Student: What is the target, and where does the antibody sit on it?

Tutor: It is an ArsC/Spx/MgsR family protein from an unclassified Enterococcus, possibly a single domain of it. The site is mostly helical, with a few loop residues.

Student: Here is the target sequence: MLTVYSSQNCTSSIKTKRWLEKNNVDFIEKSIAPQSMKSKDIKLLLRMIEDGPSELLNIYYKNIYCEFINHLNINELKFFLNDKPYVIQTPILVDEFRIVTGYNEFELLRFLPKRIERFDLASI

And here is the starting Fv: VH: EVQLVESGGGLVKPGGSLKLSCTASGFTFSNFEMSWVRQTPEKRLEWVAFITFNGEYKYYPDTVKGRFTISRDNAENTLYLQMSSLKSEDTAIYYCAREYAPSIDYWGLGTTLTVSS VL: DIQMTQSPSSLSASLGGRVTITCKASQDIFRFLAWYQHKPGKGPRLLIHYASKLQPGIPSRFSGSGSGRDYSFSISNLEPEDVATYYCLQLLGSRSFGAGTKLELK

The two are predicted to dock like this:
């Protein structure tokens, strides 16, 4: 099941949700706000990223915090992101297979249902 | 080269209102979160407001929540603090401060608010 | 809220000497702590961030250490320009400052 972490008044979050709705992609929305992220959210996101928690940051804050944030333990990271939710690149889209941050139409195609193959129709 | 210049302080009666301004130069103002921090007559420092670079999030301690409003005009490189329902305990030097996590890295010289009958 | 207990409230020390100031947090703050120098008529100056990381341009005679709830700040080889009030600031949650330490030279 696709989960979308979004923030209020974020243009990219609005565009992404609109795109998913237009394309009939089901998702659960979770809000990013002060103190909104739980330990399970942090653990999920860390499991899906490859190069450390700096991947969760928008580019402006990634350039500032990259070395700092990548050396935080999970408790420090949870408190940092909950104190500074605005540093997070929203939206964050995550399912059991992948994570995507920000509005990116090419990456969003990965969440579309697979097409029904002609072979599948013939197997009835 | 970073400069933060506060203005608008003065003498106000209890219950009154006042708006502080802070003009920023020497850096790209719209890229930085900003705060207001005050120093009381007892020389204590107290954080009073925070605003994100784009104005989307605003945070306050309980002591001023509902009475103070932080805002910014990125086109004019200016930070504001609108204060209302002022109390004698709001008497302080008010500093404009640039947020640079995990700290506050630049502060202005301050502007003084005195709340007295 | 996270309370910061800063000690001592004042210090008197000789030129070339060494002083140490401490801050104790009411809970673990995971090294989210900064140290500031404040002189009359000026804004506070950031010296140390993340408990021990020296700001660019700050002399190495300033240092910080600590973890958990207990943090220390030291100045070695004291100079006349070090006369100031020093504050700690925790940044784990809502920002809160220690009460300050006034440093004077003998």
């Amino acid at each position: 099941m696709l989960t979308v972490y979004s923030s209020q008044n974020c243009t990219s979050s609005i565009k992404t949700k609109r795109w998913l709705e237009k394309n009939n992609v089901d998702f659960i929305e979770k809000s990013i706000a002060p103190q909104s992220m739980k330990s399970k959210d942090i653990k999920l996101l860390l499991r899906m990223i490859e190069d450390g928690p700096s991947e969760l940051l928008n580019i402006y804050y990634k350039n500032i915090y990259c070395e700092f944030i990548n050396h935080l333990n999970i408790n420090e990271l949870k408190f940092f992101l909950n104190d500074k939710p605005y540093v997070i690149q929203t939206p964050i889209l995550v399912d059991e297979f992948r994570i995507v941050t920000g509005y990116n139409e090419f990456e969003l195609l990965r969440f579309l249902p697979k097409r029904i193959e002609r072979f599948d129709l013939a197997s009835i | 080269e970073v400069q933060l210049v506060e203005s608008g302080g003065g003498l106000v009666k209890p219950g009154g209102s006042l708006k502080l301004s802070c003009t920023a130069s020497g850096f790209t103002f719209s890229n930085f979160e900003m705060s207001w921090v005050r120093q009381t007559p007892e020389k204590r420092l107290e954080w009073v407001a925070f605003i994100t670079f784009n104005g989307e999030y605003k945070y306050y301690p309980d002591t001023v929540k509902g009475r103070f409003t932080i805002s910014r005009d990125n086109a004019e490189n200016t930070l504001y603090l609108q204060m209302s329902s002022l109390k004698s305990e709001d008497t302080a030097i008010y500093y404009c401060a640039r947020e640079y996590a995990p700290s506050i890295d630049y502060w202005g010289l301050g502007t003084t608010l005195t709340v007295s009958s | 809220d996270i309370q910061m207990t800063q000690s001592p409230s004042s210090l008197s020390a000789s030129l070339g000497g060494r002083v140490t100031i401490t801050c104790k947090a009411s809970q673990d703050i995971f090294r989210f702590l900064a140290w500031y120098q404040h002189k009359p008529g000026k804004g506070p100056r950031l010296l140390i961030h993340y408990a021990s990381k020296l700001q660019p341009g700050i002399p190495s005679r300033f240092s910080g250490s600590g973890s958990g709830r207990d943090y220390s700040f030291s100045i070695s080889n004291l100079e006349p320009e070090d006369v100031a009030t020093y504050y700690c600031l925790q940044l784990l949650g809502s920002r809160s400052f220690g009460a300050g330490t006034k440093l004077e030279l003998k």

Tutor: We number sequentially along each chain, rather than by an antibody scheme. H: and L: mark the binder's heavy and light chains, and target residues have no prefix. The structures and binding effects are computed, so however plausible, they remain unmeasured predictions.

Student: With the starting design as the baseline, what does H:F50Y in CDR-H2 do?

Tutor: It gives a large predicted loss. H:F50 rests against Y86, whereas the tyrosine candidate cannot be placed reliably on the target. Perhaps there is no room or partner for the added hydroxyl, but without a dependable structure that is a guess.

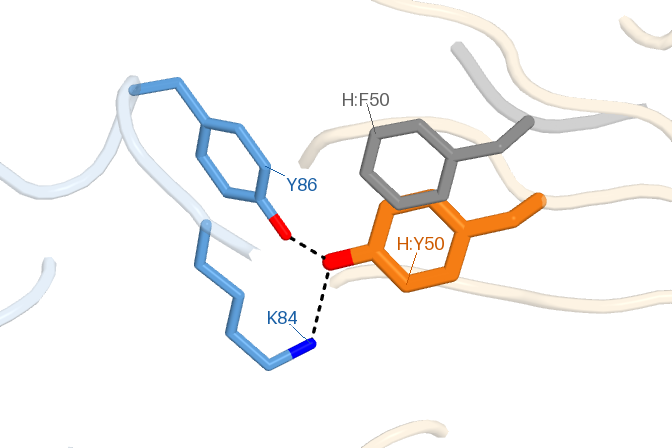
H:F50Y near K84 and Y86, with the old side chain in gray, the new one in orange and target residues in blue. Throughout, dashed lines are the polar contacts of just the one model drawn; the text follows the consensus of the predictions, so the two can differ.

Student: How about L:R95Y in CDR-L3?

Tutor: Predicted affinity decreases. L:R95 lies near K84, so removing a positive charge might seem helpful. But the tyrosine only grazes K84, and the hydrogen bond from L:Y50 to E76 disappears. Any relief from repulsion apparently fails to compensate.

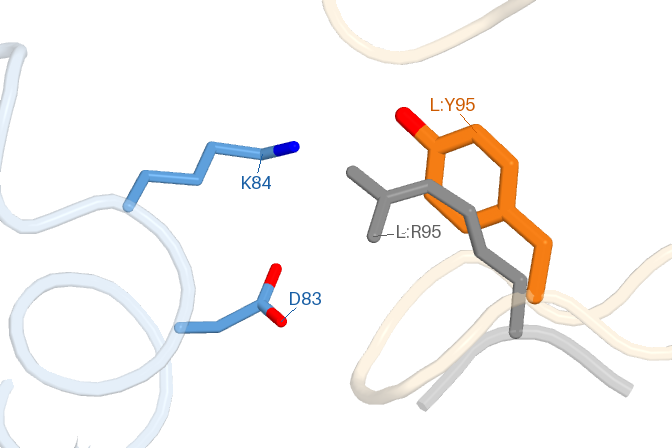
L:R95Y with target residues D83 and K84.

Student: What happens with L:F32G in CDR-L1?

Tutor: That candidate comes out behind in the prediction. The L:F32 ring lies against F68, L72, E76 and F80, and glycine keeps no lasting contact. The binder shifts, gaining a backbone hydrogen bond from L:L91 to K84 but bringing L:D28 near the similarly charged E76. Uncovering that largely hydrophobic patch is the likely cost.

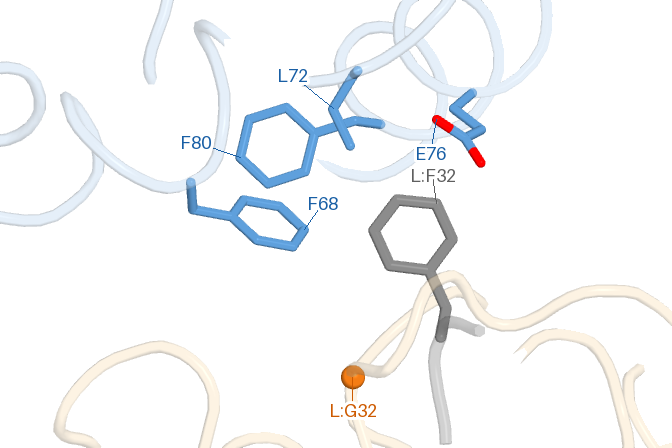
L:F32G with F68, L72, E76 and F80.

Student: And H:F53Q in CDR-H2?

Tutor: It is predicted to weaken binding. Glutamine still touches Y61, as the phenylalanine does, and adds a hydrogen bond to it. H:E33 gives up its own bond to Y61 for one to Y86 and a salt bridge with K84. These polar gains seem worth less than an aromatic ring beside Y61.

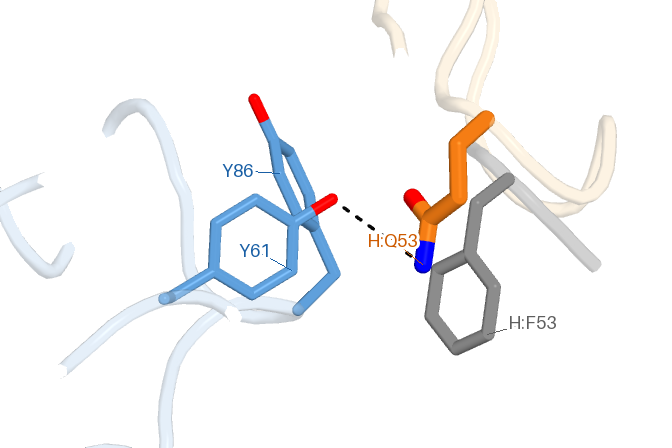
H:F53Q with Y61 and Y86.

Student: What about H:E56H, in the same loop?

Tutor: The result is a predicted loss. Glutamate touches N9, while histidine finds no consistent partner. A backbone hydrogen bond forms between L:G93 and D83, but H:E33 leaves Y86 and L:F30 leaves N75, so the cost may be spread across the interface.

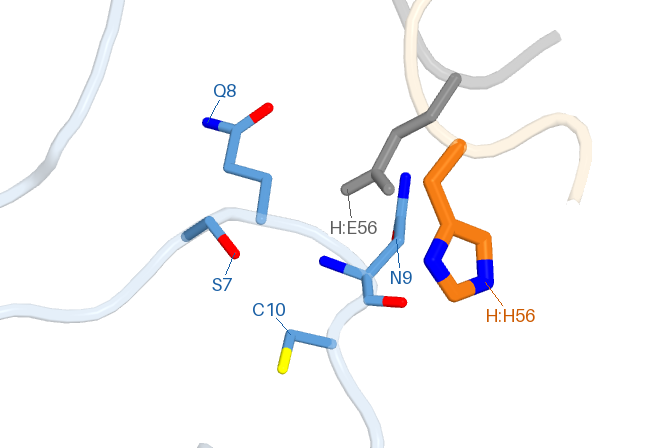
H:E56H with S7, Q8, N9 and C10.

Student: How does L:L92R in CDR-L3 fare?

Tutor: Predicted affinity falls. Leucine sits against F79, and with arginine no trustworthy binding arrangement emerges. A charged group may suit this hydrophobic spot poorly, though there are no reliable new contacts to confirm that.

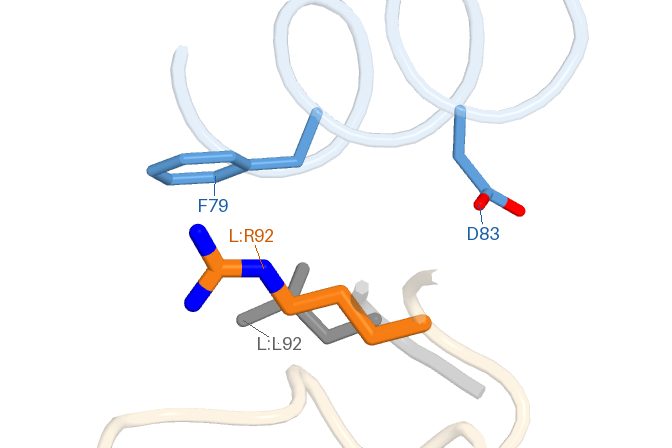
L:L92R with F79 and D83.

Student: And L:L92F at the same position?

Tutor: This is a predicted gain, and it becomes the baseline. Where leucine reaches only F79, phenylalanine meets F68, F79 and F80, and its backbone hydrogen-bonds to K84. The binder moves, so H:E56 bonds to S7 and the C10 backbone, while H:F53 leaves Y61 and H:A101 leaves Y65. A broad, uncharged ring plausibly fits this aromatic cluster better than leucine or arginine.

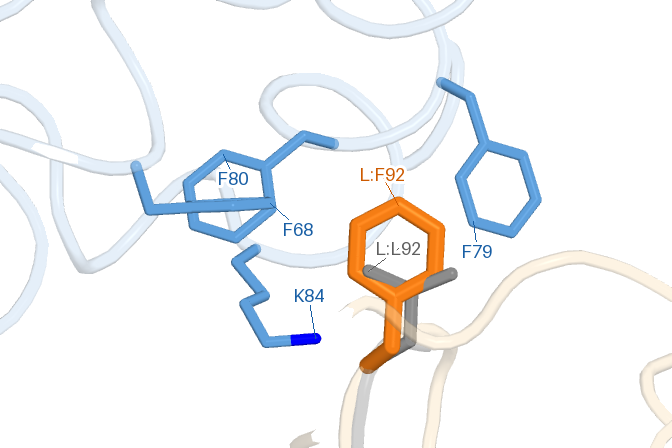
L:L92F with F68, F79, F80 and K84, the old binder overlaid on the new pose.

Student: What does H:N54K in CDR-H2 do?

Tutor: It comes out behind the new baseline in the prediction. Asparagine has no persistent target contact, and lysine reaches Y60. However, the binder repositions and H:E56 loses S7, N9 and C10, while H:A101 meets Y65 and L:Y50 meets F68. This exchange does not clearly explain the result.

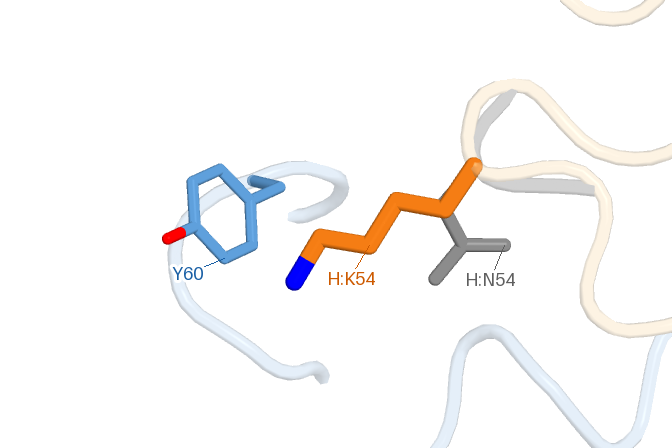
H:N54K with Y60, the old binder overlaid on the new pose.

Student: What about L:F30P in CDR-L1?

Tutor: It is predicted to strengthen binding greatly, and joins L:L92F in the baseline. Phenylalanine here touches F68 and E76, whereas proline nestles against L72 and E76. H:F53 now meets Y60 and Y61, and H:A101 returns to Y65. Proline's compact, rigid ring may shape the loop so that both chains seat better. H:E56 again loses S7, N9 and C10, so those contacts look dispensable.

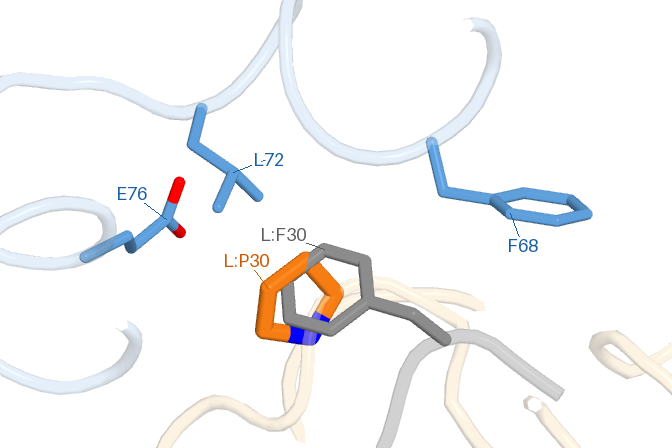
L:F30P with F68, L72 and E76.

Student: How does L:F32Q do on that baseline?

Tutor: Predicted affinity decreases. L:F32 now lies among Y65, F68 and F80, and glutamine retains only F68. Although L:P30 and L:F92 pick up contact with F68, H:P102 loses it, and a salt bridge between L:K53 and E67 breaks. Together with the glycine result, this suggests a need for a large hydrophobic face.

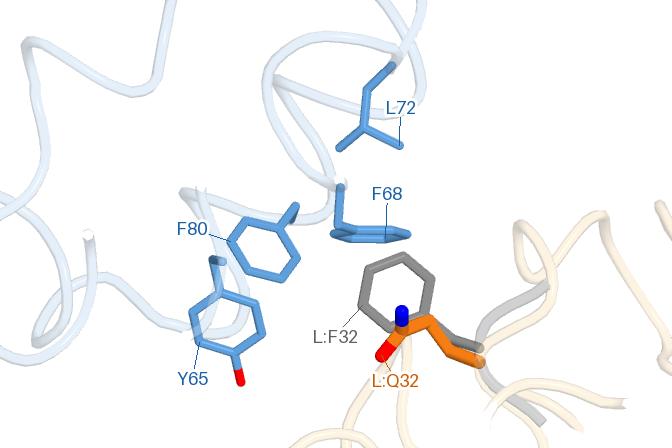
L:F32Q with Y65, F68, L72 and F80.

Student: And L:L91Y in CDR-L3?

Tutor: The predicted loss is large. L:L91 hydrogen-bonds to K84 through its backbone, while the tyrosine version scarcely reaches K84. Contact with Y65 also passes from H:A101 to H:P102. A side chain can matter indirectly, and the bulkier ring may displace the loop that presents this bond.

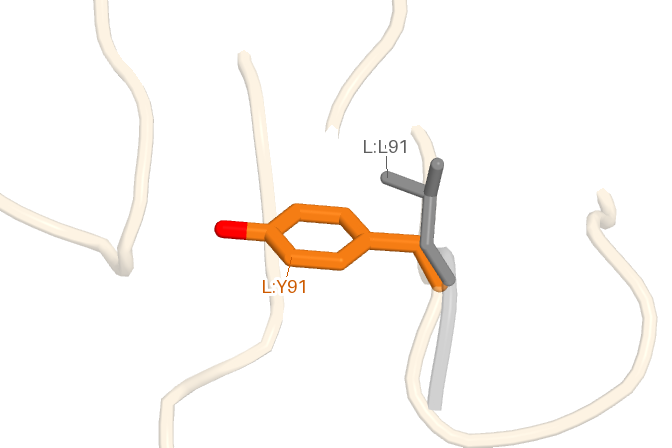
L:L91Y, with no target residue near enough to be drawn.

Student: What is the effect of H:F53T?

Tutor: It is predicted to weaken binding. Phenylalanine spans Y60 and Y61, but the shorter threonine touches only Y60. Since glutamine also falls short despite reaching Y61, the aromatic surface itself probably matters.

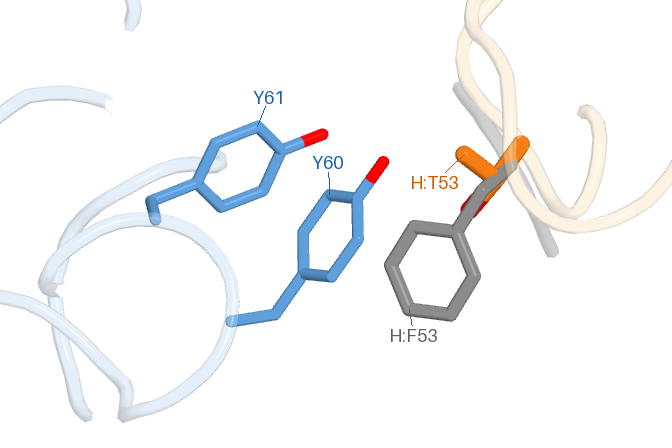
H:F53T with Y60 and Y61.

Student: What about L:P30G?

Tutor: This candidate comes out far behind in the prediction. Glycine gives up proline's contacts with L72 and E76, and L:F92 loses those same partners. The bridge from L:K53 to E67 goes, and L:R95 approaches the positive K84. So proline's advantage over phenylalanine is unlikely to be smallness alone; its rigidity and snug fit probably count.

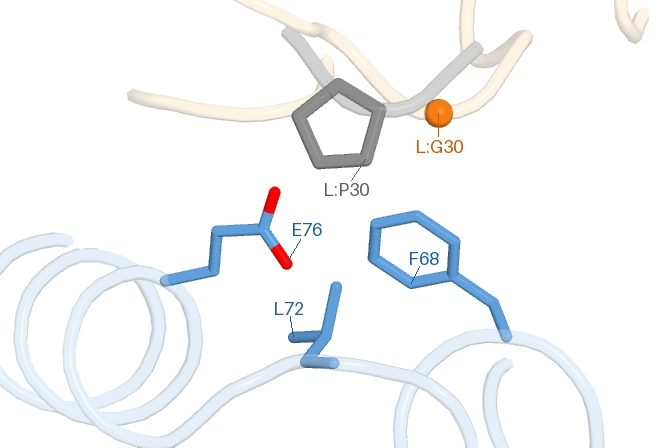
L:P30G with F68, L72 and E76.

Student: And L:Y50I in CDR-L2?

Tutor: That brings a predicted loss. Isoleucine touches F68 just as tyrosine does, but the nearby L:K53 loses its salt bridge with E67. The tyrosine may help position that part of the loop, as well as offering F68 a flatter surface.

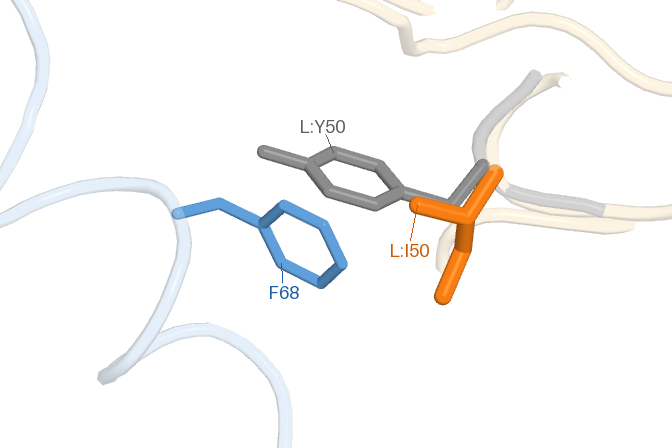
L:Y50I with F68.

Student: Which design is best overall?

Tutor: The one carrying L:F30P/L:L92F, which has a confidently modelled interface and comes out far ahead of the start in the prediction. Its sequence is: VH: EVQLVESGGGLVKPGGSLKLSCTASGFTFSNFEMSWVRQTPEKRLEWVAFITFNGEYKYYPDTVKGRFTISRDNAENTLYLQMSSLKSEDTAIYYCAREYAPSIDYWGLGTTLTVSS VL: DIQMTQSPSSLSASLGGRVTITCKASQDIPRFLAWYQHKPGKGPRLLIHYASKLQPGIPSRFSGSGSGRDYSFSISNLEPEDVATYYCLQLFGSRSFGAGTKLELK

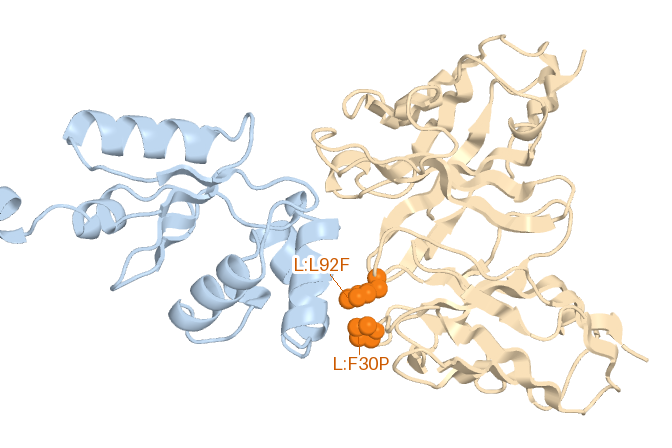
The final complex, with the target in pale blue, the binder in pale orange and the side chains that differ from the start as orange spheres.

Student: So what does this target want from a binder?

Tutor: The predictions favor hydrophobic rings against its aromatic surface. On the light chain, that means L:F32 among Y65, F68 and F80, L:F92 against L72, E76, F79 and F80, and L:Y50 on F68, with a compact, rigid L:P30 beside L72 and E76. On the heavy chain, they favor H:F53 across Y60 and Y61, and H:F50 on Y86.

Polar contacts complete the modelled interface. The backbones of L:L91 and L:F92 bond to K84, L:K53 pairs with E67, and H:E33 bonds to Y61, although the last two side chains are never substituted here.

The predictions argue against glycine at L:30 or L:32, polar replacements for L:F32 or H:F53, arginine at L:92, and tyrosine at H:50 or L:91. They also prefer H:N54, H:E56 and L:R95 to the alternatives tried. An added hydrogen bond or a removed like charge is not enough by itself for a predicted gain.